The target was an amino acid racemase from Sphingobacterium.

Target sequence: MIGIVGGVGPLAGVDIVKKIIEETDARRDQDHLPVLLSSQSNRIPDRTAYLVGEEITNPAHAIAEIAFELEKAGATVVAIPCNTAHSPRIFEVIQEELHSKGSNIKVLHMVEETAKFIKEHHSDIQVGVLSTIGTRNTGLYKNVLENFGLTCVEPNDELQQKVHQAIYDQTYGIKAYSSPVTNRAHDVLVAAIKELKAQGAQVIILGCTELPLALREKSYSGLPVIDPNRILARTLIKELDESKLIPYSD

Starting minibinder sequence: FVFFEKTEDYYLWIRLRDDYYRITIESKKTFIYVMARVPTDASDEEFEEALDAAFEKFEAMLEKDRAKNQ

Predicted complex (target, then binder):
Amino acid sequence: MIGIVGGVGPLAGVDIVKKIIEETDARRDQDHLPVLLSSQSNRIPDRTAYLVGEEITNPAHAIAEIAFELEKAGATVVAIPCNTAHSPRIFEVIQEELHSKGSNIKVLHMVEETAKFIKEHHSDIQVGVLSTIGTRNTGLYKNVLENFGLTCVEPNDELQQKVHQAIYDQTYGIKAYSSPVTNRAHDVLVAAIKELKAQGAQVIILGCTELPLALREKSYSGLPVIDPNRILARTLIKELDESKLIPYSD
Amino acid sequence: FVFFEKTEDYYLWIRLRDDYYRITIESKKTFIYVMARVPTDASDEEFEEALDAAFEKFEAMLEKDRAKNQ
């Protein structure tokens, strides 16, 4: 069974379940893989607040408890659709807690699985990343991409501010207006992709779970767009039953 | 887990994953980290060399960051 530690944010947990369904070769309901989503936002301390010292309780403890509950319910592989939860002082503590419980569950690393996918489909490629200020400034994608031998192309400070506002601005940002996303948020992000292309990016990672809502096409300015939640969904299918994974088409 | 160390300056995790050990070293102050992988069939000498190399890379990244911020 596939387990999802959702609620981090809540819509990202729903989104990865939707993408598991979309990436599965199924002709009827009974062909689909078993999935259990645990969406318990109230149990999980804020990840960014913990990293910056505003929250003293490590969210890793609650995430590990929920992952262990999913294991007891029959999950053999788990994903956490939250970029920030993959910072080592959170992610490695999740693994440490699960080990101490005698867990055998496999916890996928969202950022590493994305880097691995890109490496398998390309070599020596320059990878553009769109993300929040927090994700960019902690080096989450840069650290992982470079460990896989990939070059990370990130926005300069001015462009990063525009990308962050396209996500968070209360008058036009994706978090405020997501159904539908505003034309302004979309246009700002498309322009950011063009600027990253000019800096040498050859693919674009959507390093925030809200970005696919605004960037719905498979490519922009000739650059393939990589959605980490989609890659994570595909990896979950592969771990459980690779014969049900549809071919990657983009 | 094979090993965990927390110092004043960094965290070190060594975790077994499938057919390799994963070494992770993270700066407590800056979030700079390195990751390295060592096959489980590596000799003790090969493992120690990989661990030393991971620390050297980590220190180099810390030095580069300090120079950038001075």

Every structure here was predicted, and every binding outcome was inferred from those predictions rather than measured.

## Trial 1: K28S

Binder K28, in a loop, formed a backbone hydrogen bond with target R89. The predicted outcome of K28S was a loss of binding. Serine only grazed R89, while binder T30 picked up a backbone bond to it. This exchange did not clearly explain the loss.

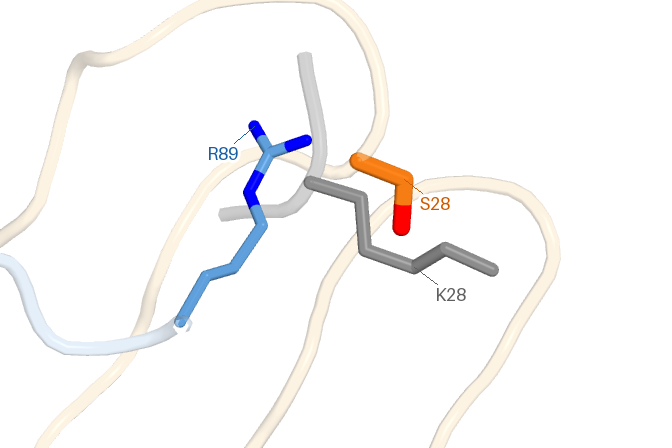
K28S beside target R89, with the old side chain gray, the new one orange and the target blue. Dashes in these pictures mark polar contacts in a single prediction; the text goes by what most predictions agree on, which may be fewer bonds.

## Trial 2: F31E

On binder strand 4, F31 rested against target L51, R89 and T138. The F31E variant was predicted to associate far less readily than the parent. It could not be placed reliably on the target, perhaps because burying a charge beside leucine is costly.

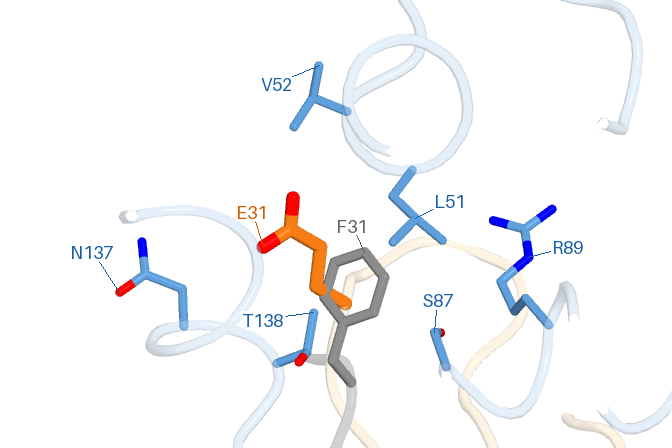
F31E with target L51, R89 and T138.

## Trial 3: Y33F

Further along strand 4, Y33 lay against target P88 and N143. The predicted affinity conferred by Y33F trailed that of the parent. Phenylalanine kept both contacts and added target L140 and a backbone bond to N143, but binder F31 lost its packing against target R89, as did binder M35 against target N147. This site may prefer a ring that carries a polar group.

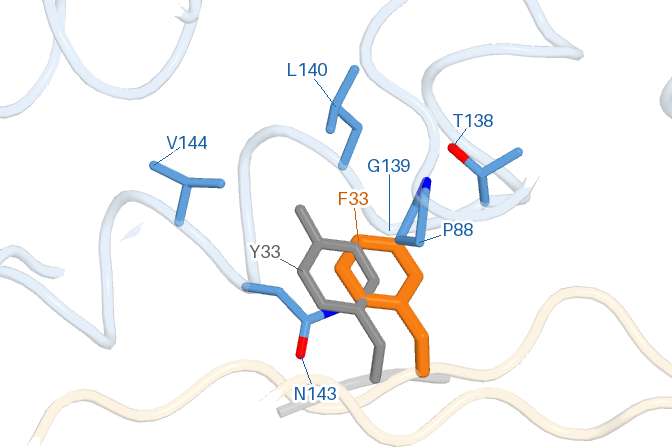
Y33F among target P88, L140 and N143.

## Trial 4: F31Y

F31Y added a hydroxyl to the binder ring that touched target L51, R89 and T138. The verdict on predicted binding was that it worsened sharply. No dependable binding arrangement emerged. As with glutamate, the site probably accommodated a polar group poorly.

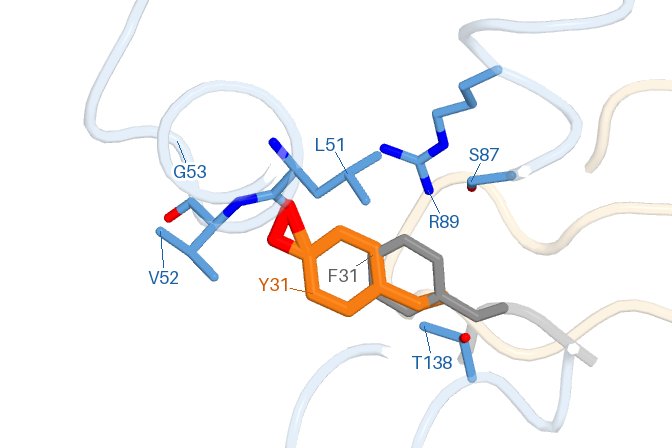
F31Y near target L51, R89 and T138.

## Trial 5: K28E

K28E reversed the charge of the loop residue whose backbone bonded to target R89. The outcome was a large predicted loss of binding, with the binder's placement left uncertain. An acid might seem a natural partner for arginine, but a backbone contact does not mean that the side chains can pair.

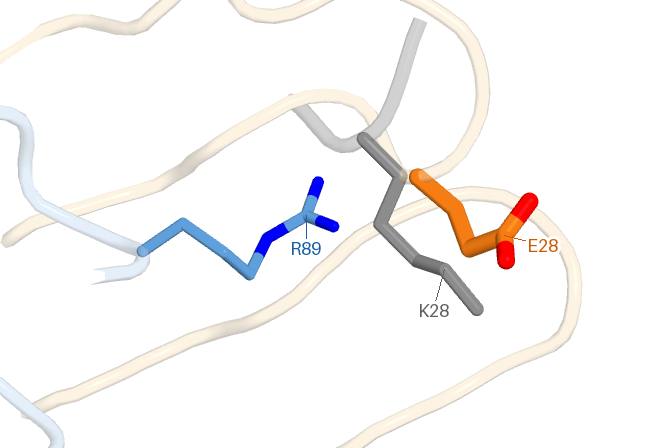
K28E next to target R89.

## Trial 6: R22L and K57H

Binder R22, on strand 3, formed salt bridges with target E92 and E112, while binder K57, on the helix, only brushed target N147. The variant carrying R22L and K57H was expected to associate less readily than the parent. It gave no trustworthy model of the complex. Losing the bridges was a plausible cause, though neither mutation was tried alone.

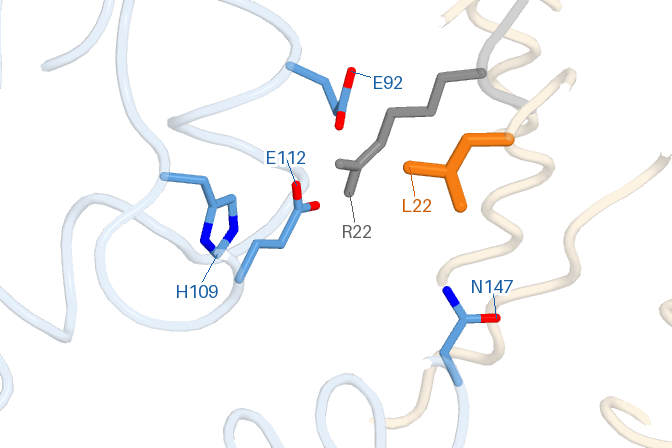
R22L with target E92, H109, E112 and N147.

## Trial 7: R15Q

On strand 2, R15 formed a salt bridge with target E92 and leaned on target Q95. The computed affinity with R15Q fell far below that of the parent. The variant found no convincing position on the target. Glutamine is polar but neutral, so the positive charge probably mattered here.

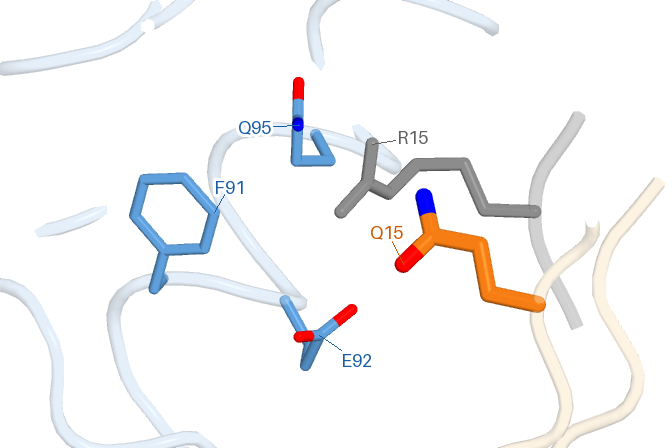
R15Q beside target F91, E92 and Q95.

## Trial 8: Y33W

Y33W enlarged the strand 4 ring that met target P88 and N143. Predicted binding improved, and this variant became the parent.

Tryptophan kept those contacts, reached target L140, made a backbone bond to N143 and hydrogen bonded to the backbone of target T138. Phenylalanine had done all but the last, so the indole NH may have made the difference. Elsewhere, binder F4 and K6 engaged target E96 and binder Y20 bonded to target E112, while binder Y11 and K28 lost contacts with target R89.

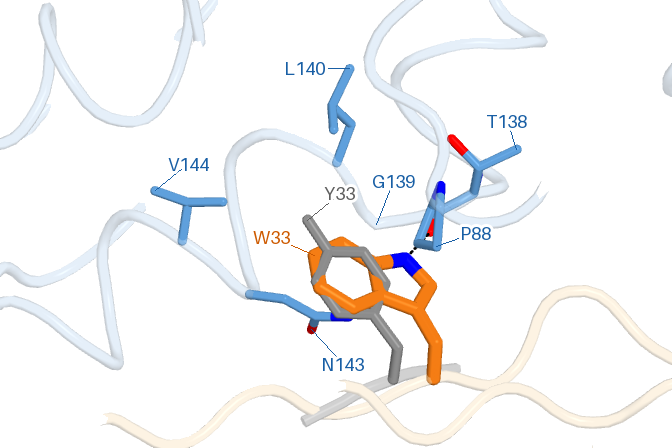
Y33W among target P88, T138, L140 and N143.

## Trial 9: F4R and F31D

Binder F4, on strand 1, touched target E96, and binder F31 still covered target L51, R89 and T138. The predicted outcome of F4R with F31D was a large loss of binding.

Arginine formed a salt bridge with E96, but binder K6 lost its own, and aspartate only skimmed target N137 and T138. The earlier F31E result made the acid the likelier culprit, although this trial did not isolate it.

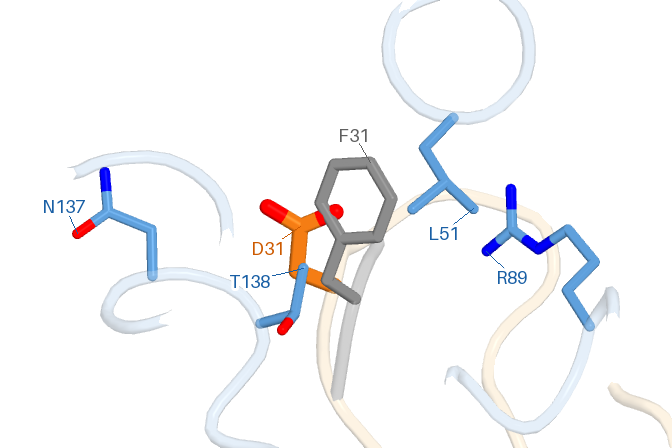
F31D with target L51, R89, N137 and T138.

## Trial 10: W13Y and R15E

On strand 2, W13 spanned target P88, R89, E92 and E96, hydrogen bonding to the last. Nearby binder R15 paired with E92 and touched target Q95. With W13Y and R15E, the binder was predicted to associate far less readily than the parent.

Tyrosine retained only E92, and glutamate put a negative charge beside that same acid. Lost packing and repulsion could both have contributed, and new contacts with target V107 and K116 did not compensate.

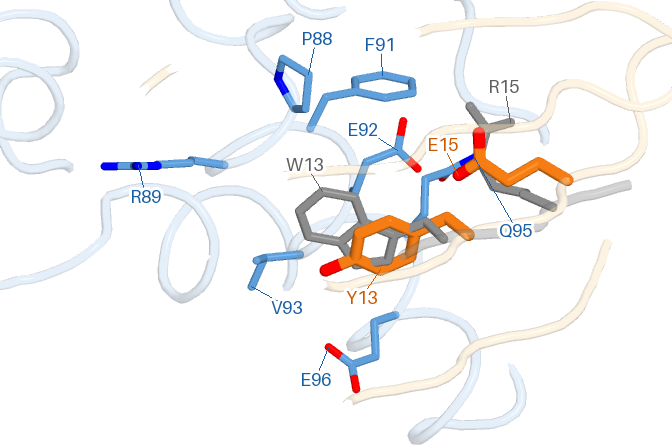
W13Y and R15E with target P88, R89, E92, Q95 and E96.

## Trial 11: S27H and R37S

Binder S27, on strand 3, made a backbone bond to target R89. Binder R37, on strand 4, hydrogen bonded to the side chain and backbone of target N147 and lay against target F148. The modelled affinity conferred by S27H and R37S exceeded that of the parent, and both were carried forward.

Histidine preserved the backbone bond, and serine still bonded to N147. Binder Y11 and K28 regained their R89 contacts, while binder Y20, E26 and T30 lost hydrogen bonds. A better fit around R89 was possible, but neither mutation could be credited alone.

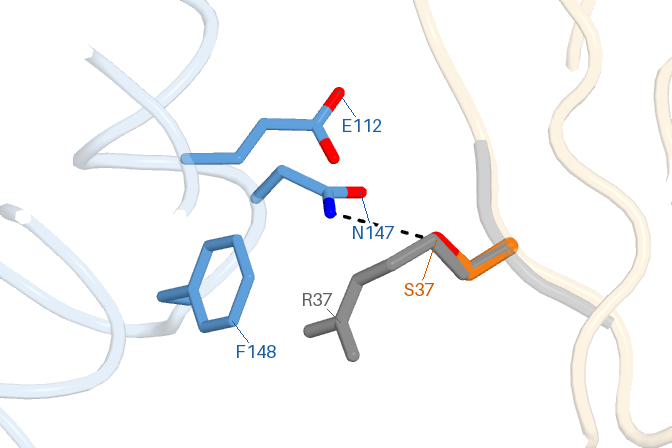
R37S near target E112, N147 and F148.

## Trial 12: K28R

K28R kept the positive charge on the loop residue that again bonded to target R89 through its backbone. The computed verdict was that binding worsened. The backbone bond survived, but binder K6 lost its salt bridge with target E96. Charge alone was apparently not enough, and the local contacts left the preference for lysine unexplained.

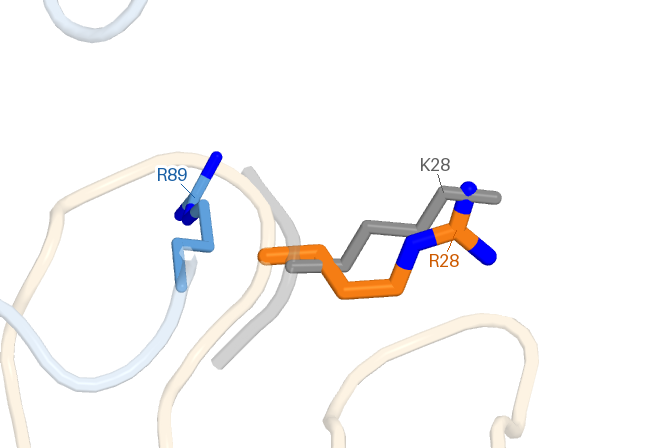
K28R beside target R89.

## Trial 13: M35L and S37K

On strand 4, M35 lay across target N143, V144 and N147, and binder S37 bonded to N147. The outcome of M35L with S37K was a predicted loss of binding.

Lysine kept the hydrogen bond, but leucine reached only N147, and binder F1 left target Q95, E96 and H99. Methionine's longer, flexible chain may have suited this helical surface better, though lysine could also have contributed to the loss.

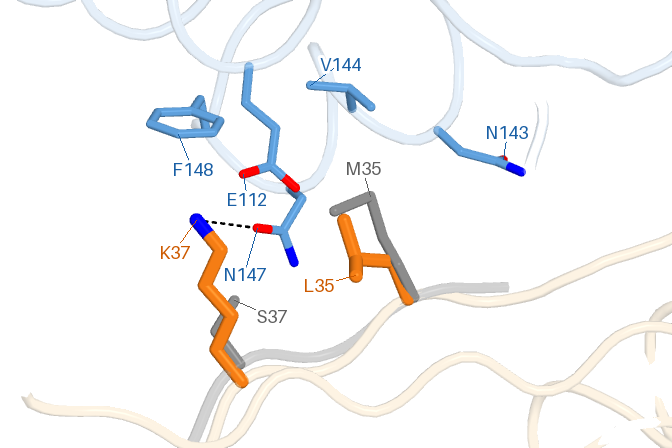
M35L and S37K with target N143, V144 and N147.

## Trial 14: F4S and W33Y

Binder F4 rested on target E96, while binder W33 engaged target P88, T138, L140 and N143. The variant with F4S and W33Y was expected to associate less readily than the parent.

Serine hydrogen bonded to E96. Tyrosine kept only its packing against P88 and N143, and binder K6, R17 and D18 lost salt bridges. The result agreed with tryptophan's advantage in trial 8, although F4S may have played a part.

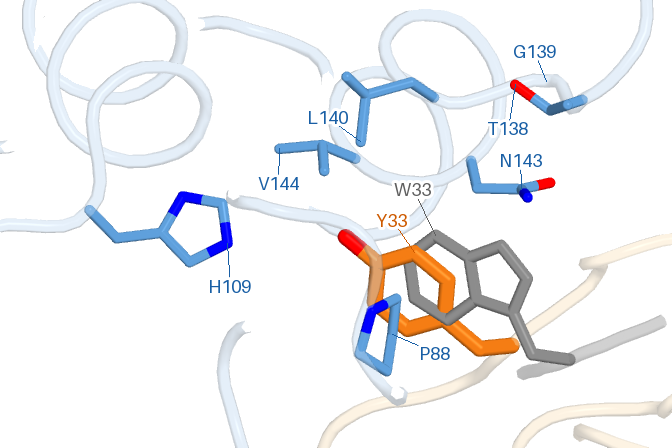
W33Y among target P88, T138, L140 and N143.

## Trial 15: F4S and F31G

F4S removed the binder ring touching target E96, and F31G removed the one touching target L51 and R89. The predicted affinity roughly equalled that of the parent, which was retained.

Serine again bonded to E96, and glycine scarcely reached R89. Binder V2 settled against target E96 and H99 as binder F1 withdrew. In this combination the F31 ring was dispensable, suggesting that earlier losses there came more from introducing polar groups than from removing phenylalanine.

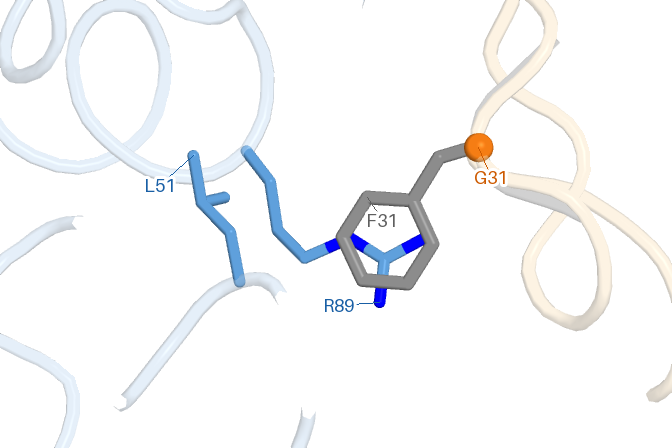
F31G with target L51 and R89.

## The final design and the target's preferences

The best design came from trial 11. It carried S27H, Y33W and R37S, and was predicted to bind far better than the starting design, with a confidently modelled interface.

Final sequence: FVFFEKTEDYYLWIRLRDDYYRITIEHKKTFIWVMASVPTDASDEEFEEALDAAFEKFEAMLEKDRAKNQ

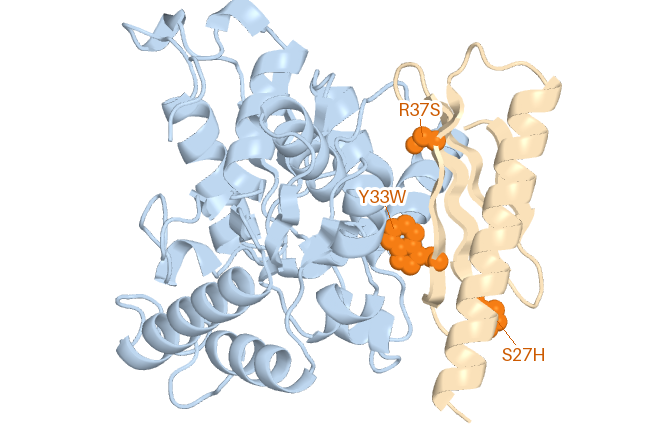
The final complex, with the target pale blue, the binder pale orange and side chains that differ from the start as orange spheres.

The predictions favored a binder sheet that laid large aromatics against the target's helices. Tryptophan was the best residue tried at binder position 33, covering target P88, L140 and N143 and bonding to the backbone of target T138. Binder W13 and M35 also supplied broad packing, although each was changed only alongside another mutation.

The target's acidic residues appeared to favor positive partners: binder R15 most clearly, at target E92, with binder R22 and R17 at target E112 and binder K6 at target E96. Around target R89, the preferred binder kept E26 for a salt bridge and H27 and K28 for backbone bonds. Binder H27 was supported only together with S37, which bonded to target N147.

The predictions argued against acids at binder positions 15, 28 and 31, against neutralizing R15, and against serine or even arginine in place of K28. Position 31 did best without a polar side chain, accepting phenylalanine or, alongside F4S, glycine.